# Reading an antibody interface on a cold shock domain protein

The surface this antibody Fv covers is a patchwork of short helices and loops, with exposed hydrophobic side chains set among lysines and other charged residues. It belongs to a cold shock domain-containing protein from the Rhizobium/Agrobacterium group. Every structure and binding effect described here is computed; none is measured.

Target: MAQGKVKWFDVNRKYGFIKPDDGGPDVFVHLSEVMKAKLPHLRPGVSIAYTLEIEDGKRSAKELSPATMSVDPKSPAQIMKEPPNDFADEFEQEWGLRQA

Starting binder: VH: QVQLVQSGAEVKKPGASVKVSCKASGYTFTNYPISWVRQAPGQGIEWMGWIYAKFGITNYAQKVQGRVTMTTDRSTSTAYMDLRSLRSDDTAVYYCARNPNFLVRGYLYYFGMDVWGQGTTVTVSS VL: DVVMTQSPLSLPVTLGQPASISCRSSQSLVDYYGNNRLNWFQQRPGQSPRRLIYKASNRASGVPDRFSGSGSGTDFTLKISRVEAEDVGFYYCMQNYASEDTFGGGTKVEIK

Modelled complex:
Amino acid sequence: MAQGKVKWFDVNRKYGFIKPDDGGPDVFVHLSEVMKAKLPHLRPGVSIAYTLEIEDGKRSAKELSPATMSVDPKSPAQIMKEPPNDFADEFEQEWGLRQA
Amino acid sequence: QVQLVQSGAEVKKPGASVKVSCKASGYTFTNYPISWVRQAPGQGIEWMGWIYAKFGITNYAQKVQGRVTMTTDRSTSTAYMDLRSLRSDDTAVYYCARNPNFLVRGYLYYFGMDVWGQGTTVTVSS
Amino acid sequence: DVVMTQSPLSLPVTLGQPASISCRSSQSLVDYYGNNRLNWFQQRPGQSPRRLIYKASNRASGVPDRFSGSGSGTDFTLKISRVEAEDVGFYYCMQNYASEDTFGGGTKVEIK
Repeated sequence: MAQGKVKWFDVNRKYGFIKPDDGGPDVFVHLSEVMKAKLPHLRPGVSIAYTLEIEDGKRSAKELSPATMSVDPKSPAQIMKEPPNDFADEFEQEWGLRQA
Repeated sequence: QVQLVQSGAEVKKPGASVKVSCKASGYTFTNYPISWVRQAPGQGIEWMGWIYAKFGITNYAQKVQGRVTMTTDRSTSTAYMDLRSLRSDDTAVYYCARNPNFLVRGYLYYFGMDVWGQGTTVTVSS
Repeated sequence: DVVMTQSPLSLPVTLGQPASISCRSSQSLVDYYGNNRLNWFQQRPGQSPRRLIYKASNRASGVPDRFSGSGSGTDFTLKISRVEAEDVGFYYCMQNYASEDTFGGGTKVEIK
């Protein structure tokens, strides 16, 4: 199990990179791994444990597990109760577009 | 109202495949994952995986990995579960269910399945 | 795999009396927001499952207030304050914390 810090992650592009703690080359991470691990985010600086997969010289992260992760104090309000069915998804849409 | 309507019962022989459909209505189909689970006769519930149409992402249970393919047709708001190389212990009622997962300002929230289809009985026998 | 263990397996109850179902997970279900990713489902005879409780203690829409969920970490409880005839069936806990969702073995509630 390798460890590193998130360098950047772009939800619209569906990927980002992890900077390994051991100083090796950046490791690719896809949005699918974030959702499979049910993580809240991959913001820059988050410490993450992962299985390094090397395929055809490409380095990618699988089986993500946060080494230490808590809710970012600057995150939006914690959602404890299920939002209404028509609640807008922020991914590829402007806030409020679904309300029209 | 949110509704999931599944295809009818299937009887199959060992070695065949089955494809169960799940037509969604009453919400934006691509915004919510669809999970698939099954329940063998007189048994509990076993999760098989989910598909998130918006991102083209699937996650399969390891027990069925390699035998299952989950797909969607966005134009008909329909999810499909294709299970191959059937054997007698695949006999079960198969359910689809919606996951109300949300993204708010770059943060992901995960909720359990809220709406379930009526079930599709698949019988695998010689 | 997160193993979910329910008890009892069978729960005969008298109408109007309380019922309590226990669920234990093999690991903590507390997520990064401090929520317990634990759900309760009801399956009436011949029907598909219906979600009763999410995040350990929140009733789903349309669920009567005689159903309540409690617990944290690894130990969870579903309570029915006054059992009604329509409450007969199977009850399942489910965790959605890990990559694979896993269900408890179920508890059969029946009127004695």

Numbering runs sequentially along each chain. Binder residues carry the prefix VH or VL, and residues without one belong to the target. Each mutant is built from and compared with the parent, the best design so far. Its substitutions carry forward only if it becomes the new parent.

## Mutant 1

In the parent, VH F55 covers target K14, L31 and M35. VH Y107 lies against H41 and P76 and hydrogen-bonds to R43 and D72, VH L108 meets M35 and P40, and VL R37 bonds to the K38 backbone. How does VH F55→L + VH Y107→P + VH L108→I + VL R37→T affect complex formation?

Prediction: Complex formation is disfavoured.

VH P107 only grazes the target, VL T37 has no stable contact, and VH L55 and VH I108 both miss M35. The loss probably reflects less buried surface and fewer hydrogen bonds.

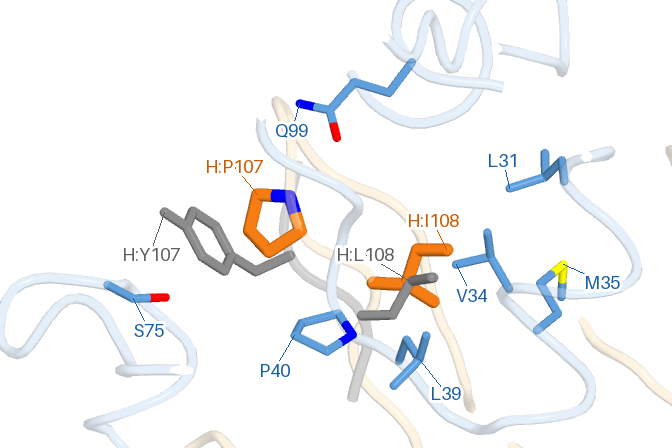
VH Y107→P + VH L108→I near M35, L39 and P40, with old side chains gray, new ones orange and target residues blue. Dashes in these pictures mark polar contacts in a single prediction; the description keeps to bonds found in a majority of the models.

## Mutant 2

VH T58 in CDR-H2 brushes K36, while VL N96 in CDR-L3 bonds to K38 through its backbone. If VH T58→W + VL N96→D were the only difference from the parent, would modelled binding remain the same?

Prediction: No, it would decrease sharply.

Both local contacts survive, but the binder shifts and loses hydrogen bonds to N85 and D72. The substituted residues' own contacts do not explain the drop.

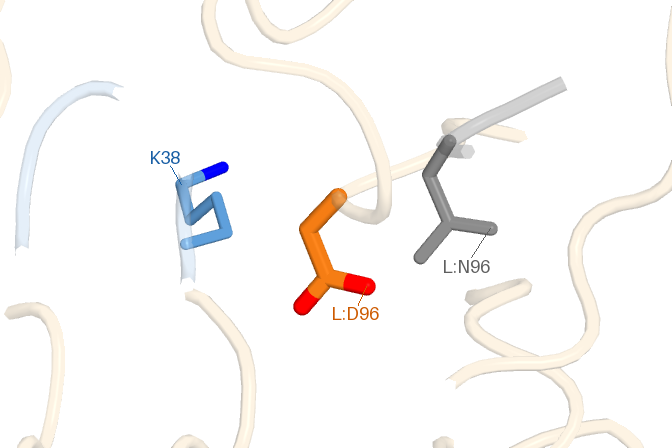
VL N96→D beside target K38.

## Mutant 3

In CDR-H3, VH Y109 rests on I79, and VH Y110 lies against K38 and L39, bonding to the L39 backbone. Is VH Y109→F + VH Y110→W expected to strengthen the binder's hold?

Prediction: No, binding gets weaker.

The binder repositions, with VH F109 on M80. VH W110 keeps K38 but loses L39, suggesting that the bulkier indole fits this site less well than tyrosine.

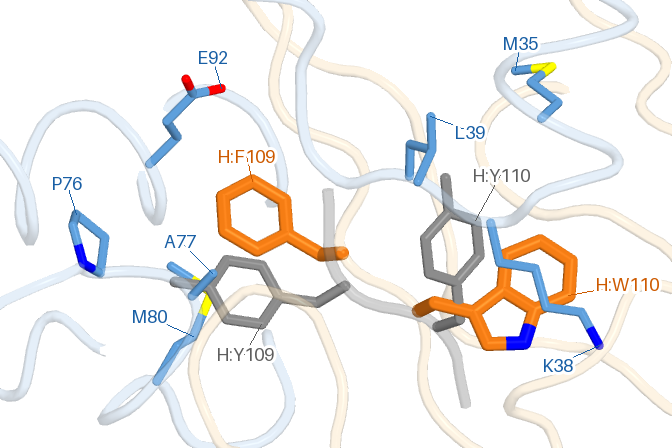
VH Y109→F + VH Y110→W among target K38, L39, P76 and M80.

## Mutant 4

VH Y32 in CDR-H1 skims N85, and VH L103 in CDR-H3 pairs backbones with E90. In CDR-L3, VL Y97 grazes K38 and VL S99 bonds to the K36 backbone. Where does VH Y32→F + VH L103→Q + VL Y97→N + VL S99→N belong: stronger binder, weaker binder or no change?

Prediction: Stronger binder. This becomes the parent.

VH Q103 meets V11 and hydrogen-bonds to E92, VH F32 settles against N85 and F87, and VL N99 rests on K36. VL N97 stays marginal. Glutamine may help by combining packing with a polar tip, although no substitution can be credited alone.

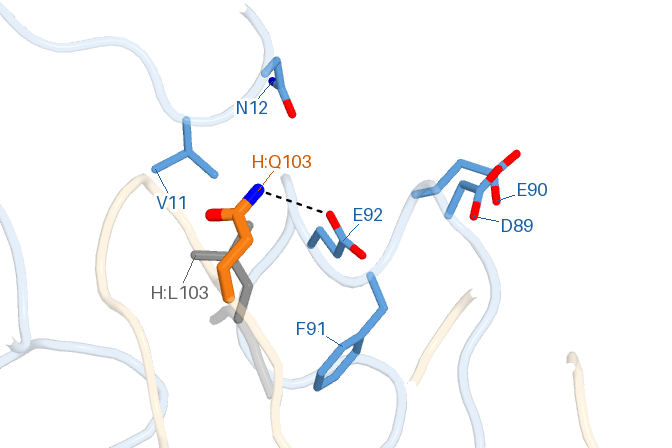
VH L103→Q with target V11, N12, E90 and E92.

## Mutant 5

VH G106 only skirts V11, P40 and H41, and VH Y109 has no stable contact in this parent. Could VH G106→Q + VH Y109→F cost the binder some of its modelled grip?

Prediction: No, the grip tightens. Both substitutions enter the parent.

In an adjusted pose, VH Q106 lies against D10 and V11 and bonds to the V11 backbone. VH F109 covers P76 and I79, and VH Q103 gains a bond to N12. Plausibly, the amide satisfies exposed backbone while the phenyl ring suits a hydrophobic patch.

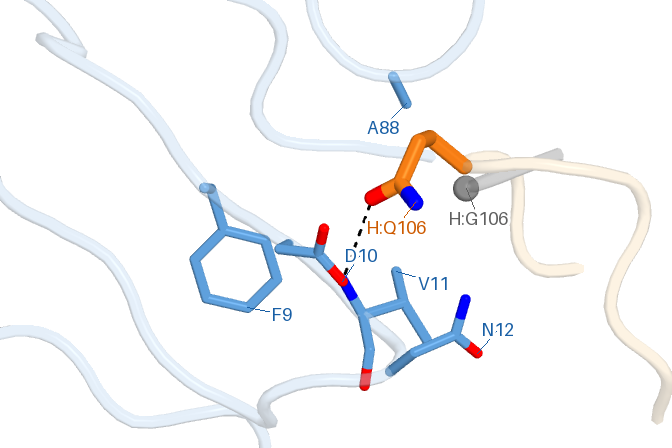
VH G106→Q near target D10, V11 and N12, with the old binder laid onto the new pose.

## Mutant 6

VH Y52 in CDR-H2 touches M35, and VL Y32 in CDR-L1 spans L39, P40, P66 and M69. What does VH Y52→W + VL Y32→A do to complex formation?

Prediction: Complex formation is essentially unaffected, so the parent stays.

VH W52 still meets M35, while VL A32 reaches only P40. Either the lost packing matters little or the tryptophan compensates for it.

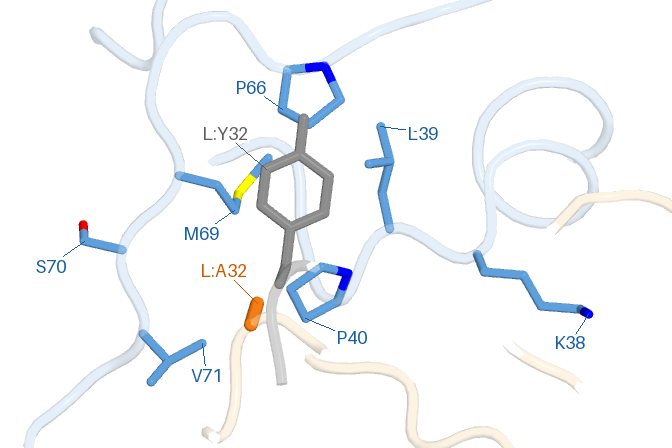
VL Y32→A facing target L39, P40, P66 and M69.

## Mutant 7

VH Q103 engages V11 and N12, VH F109 covers P76 and I79, VH Y110 spans M35, K38 and L39, and VL N99 touches K36. With VH Q103→D + VH F109→Y + VH Y110→W + VL N99→A, would computed binding remain the same?

Prediction: No, it would fall steeply.

The binder moves, leaving VH D103 and VL A99 with only glancing contacts. VH Y109 relocates to P40 and VH W110 retains only M35. Losing hydrogen bonds to V11, N12 and L39 together is a likely cause.

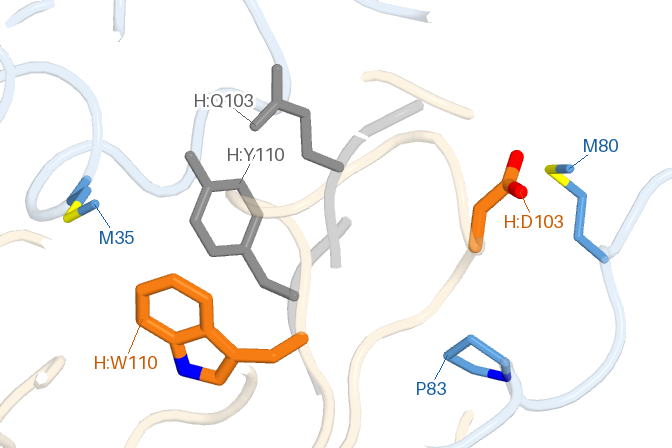
VH Y110→W + VH Q103→D with target M35, M80 and P83, the old binder overlaid on the new pose.

## Mutant 8

VH Y107 contacts H41, R43 and I79, while VH L108 touches M35 and pairs backbones with P40. VH Y110 bonds to L39, and VL Y32 covers L39, P40, P66 and M69. Does VH Y107→R + VH L108→A + VH Y110→F + VL Y32→F strengthen the modelled hold?

Prediction: No, binding gets much weaker.

As the pose changes, VH R107 disengages, perhaps repelled by R43. VH A108 seems too short to reach M35, and VH F110, lacking a hydroxyl, keeps only K38. VL F32 preserves most of its packing.

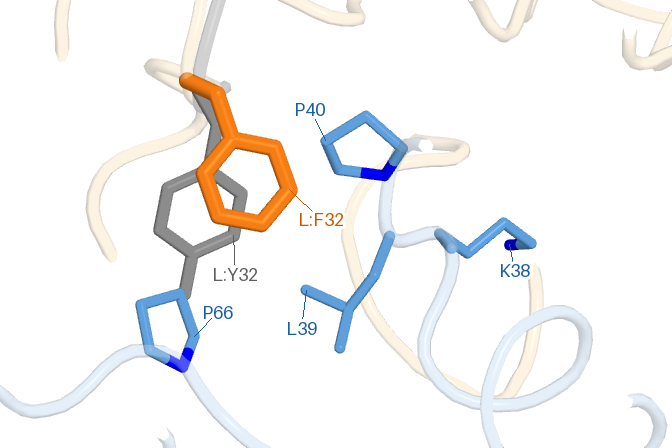
VL Y32→F beside target L39, P40 and P66, the old binder overlaid on the new pose.

## Mutant 9

VH Q106 engages D10 and V11, VH L108 meets M35 and P40, VH F109 covers P76 and I79, and VL N99 touches K36. Is VH Q106→G + VH L108→Y + VH F109→Y + VL N99→P a stronger binder, a weaker binder or no change?

Prediction: Weaker binder.

VH Y108 adds packing against L31 and P40, but VH G106 and VL P99 hardly reach the target, and VH Y109 misses I79. Undoing both substitutions of mutant 5 probably outweighs the added contact.

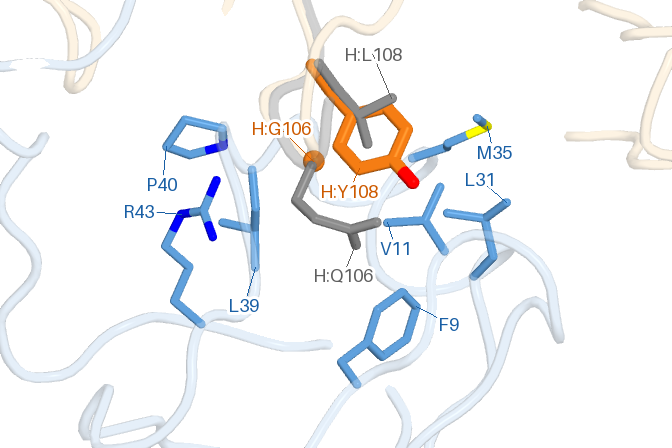
VH L108→Y + VH Q106→G near target V11, L31, M35 and P40, the old binder overlaid on the new pose.

## Mutant 10

VH N59 in CDR-H2 and VL N99 in CDR-L3 both lean on K36. Could VH N59→V + VL N99→G loosen the computed grip?

Prediction: No, the grip stays about as before, and the parent is retained.

VH V59 keeps the K36 contact. The VL G99 backbone bonds to K38 as VL N96 and VL A98 lose their bonds to it, which may be a roughly even exchange.

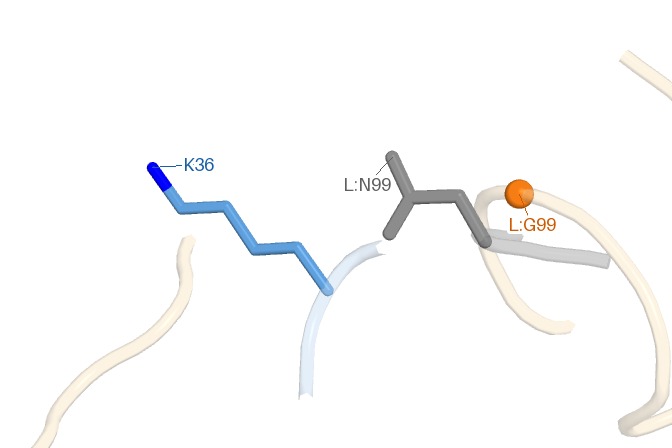
VL N99→G next to target K36.

## Mutant 11

VH Q106, VH L108 and VH Y110 bond to the backbones of V11, P40 and L39 respectively, and VH F109 covers P76 and I79. How does complex formation respond to VH Q106→G + VH L108→F + VH F109→Y + VH Y110→W?

Prediction: Complex formation is strongly disfavoured.

VH F108 reaches V11, L31 and V34, VH Y109 bonds to the K74 backbone, and VH W110 bonds to those of K38 and L39. The bonds to V11 and N12 disappear, which may contribute, but the contacts do not fully explain so large a loss.

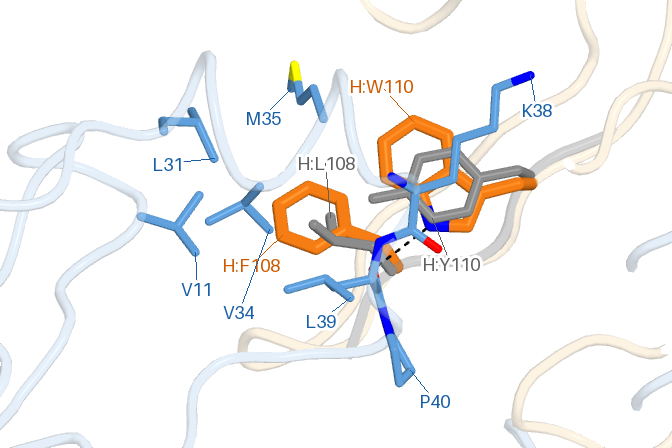
VH L108→F + VH Y110→W among target V34, M35, K38 and L39, the old binder overlaid on the new pose.

## Mutant 12

VH F32 now has no stable contact. VH Q103 and VH Q106 engage the D10–N12 stretch, and VH F109 covers P76 and I79. Would modelled binding remain the same after VH F32→Y + VH Q103→L + VH Q106→G + VH F109→Y?

Prediction: No, it would decrease.

With the starting VH restored, the binder resettles. VH L103 touches V11 and Q99, VH Y109 meets A77, and VH Y32 and VH G106 only graze the surface. Neither leucine nor glycine can replace a side-chain amide, which supports a role for the glutamines.

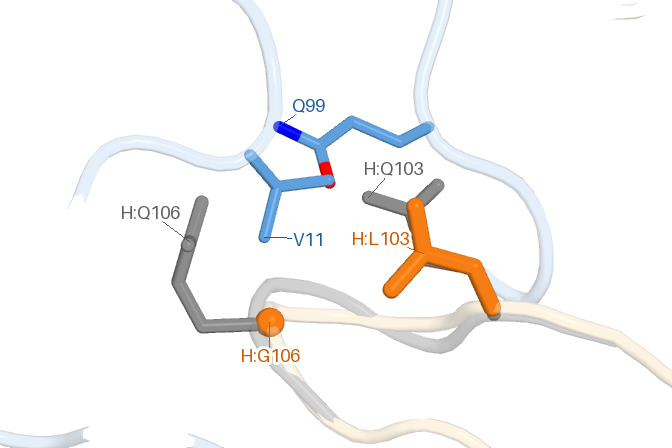
VH Q106→G + VH Q103→L with target V11 and Q99, the old binder overlaid on the new pose.

## Mutant 13

VH N59 touches K36, while VH L108 rests on M35 and pairs backbones with P40. Is VH N59→Y + VH L108→W expected to strengthen the hold?

Prediction: No, binding gets far weaker.

VH Y59 keeps K36 and VH W108 spreads over V11, M35 and P40, but VH Q103 loses V11 and N12. The large ring may disturb the fit of the surrounding loop.

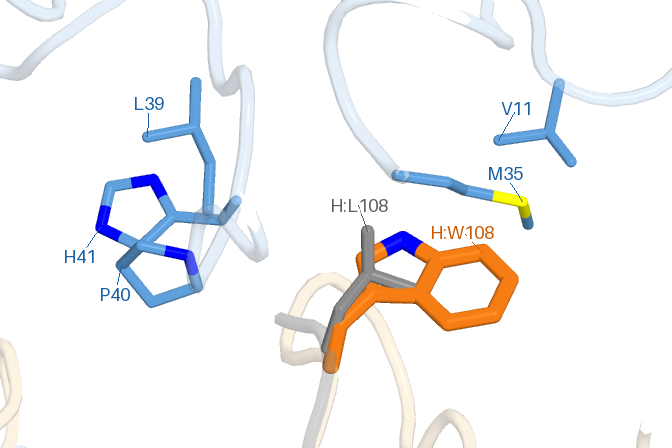
VH L108→W near target V11, M35 and P40, the old binder overlaid on the new pose.

## Mutant 14

VH L108 and VH Y110 both touch M35 and bond to the L39–P40 backbone. Which bin fits VH L108→Y + VH Y110→D: stronger binder, weaker binder or no change?

Prediction: Much weaker binder.

The binder shifts, and neither new residue holds a stable contact. Since VH Y108 does engage in mutant 9, suspicion falls on the aspartate, which is short and charged where a ring covered nonpolar atoms.

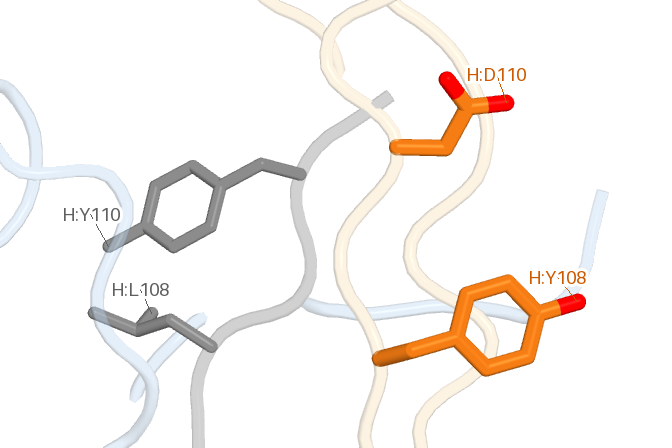
VH L108→Y + VH Y110→D, the old binder overlaid on the new pose, with no target residues drawn.

## Mutant 15

VH I57 in CDR-H2 lies across H30, L31 and S32, and VH Y110 spans M35, K38 and L39. Could VH I57→Q + VH Y110→K cost some modelled grip?

Prediction: Yes, the grip loosens greatly.

The complex cannot be modelled reliably, so the new contacts are unknown. Lost hydrophobic packing and repulsion between VH K110 and target K38 are possible causes.

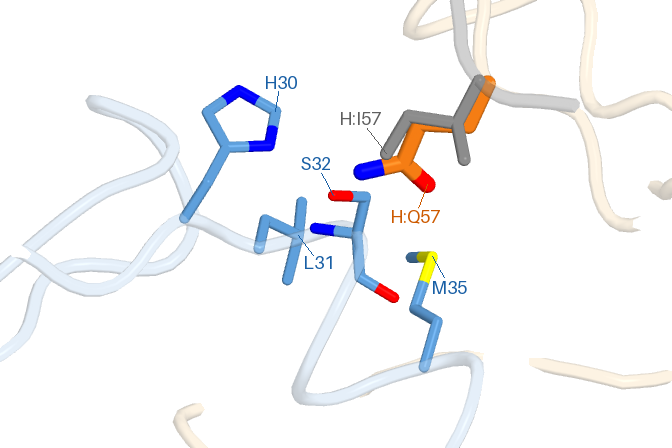
VH I57→Q with target H30, L31, S32 and M35, the mutant laid onto the parent's pose.

## Mutant 16

VH Y107 contacts H41, R43 and I79, and VH L108 meets M35 and P40. VL G34 has no stable contact, while the VL A98 backbone bonds to K38. What does VH Y107→Q + VH L108→W + VL G34→L + VL A98→W do to complex formation?

Prediction: Complex formation is disfavoured.

The VL positions behave as before and VH W108 keeps M35 and P40, but VH Q107 only brushes the target. Lost aromatic packing, along with a shift that breaks the bonds to V11 and N12, probably accounts for the decline.

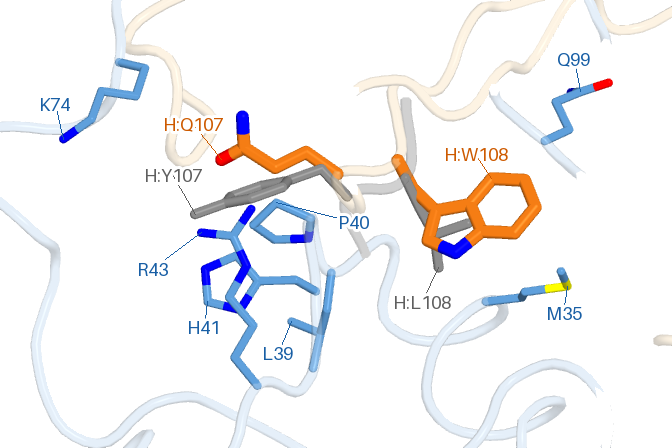
VH L108→W + VH Y107→Q near target M35, P40, H41 and R43, the old binder overlaid on the new pose.

## What this target wants

The best design is mutant 5, predicted to bind far better than the start. It carries VH Y32→F + VH L103→Q + VH G106→Q + VH Y109→F + VL Y97→N + VL S99→N, and its interface is modelled with confidence.

Final binder: VH: QVQLVQSGAEVKKPGASVKVSCKASGYTFTNFPISWVRQAPGQGIEWMGWIYAKFGITNYAQKVQGRVTMTTDRSTSTAYMDLRSLRSDDTAVYYCARNPNFQVRQYLFYFGMDVWGQGTTVTVSS VL: DVVMTQSPLSLPVTLGQPASISCRSSQSLVDYYGNNRLNWFQQRPGQSPRRLIYKASNRASGVPDRFSGSGSGTDFTLKISRVEAEDVGFYYCMQNNANEDTFGGGTKVEIK

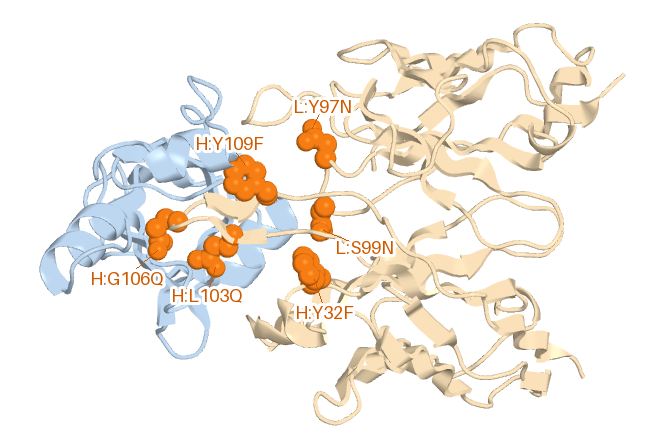
The whole final complex, with the target pale blue, the binder pale orange and side chains that differ from the start as orange spheres.

The predictions favour a CDR-H3 that joins several patches. It offers neutral amides at VH 103 and VH 106 to target D10–N12, tyrosine at VH 107 to H41 and R43, and phenylalanine at VH 109 to P76 and I79. Leucine at VH 108 and tyrosine at VH 110 cover M35 and bond to the L39–P40 backbone. Around this loop, hydrophobic VH W50, VH Y52, VH F55 and VH I57 cover L31 and M35, while VL D101 forms a salt bridge with K38.

The predictions argue against replacing VH Y107, VH L108 or VH Y110, whether with more bulk, less bulk or a charge, and against giving up either glutamine. Every mutant that does so fares worse, even when it gains contacts. VH 52, VH 59, VL 32 and VL 99 appear more tolerant. Because substitutions always come in groups, these preferences for individual positions remain inferences.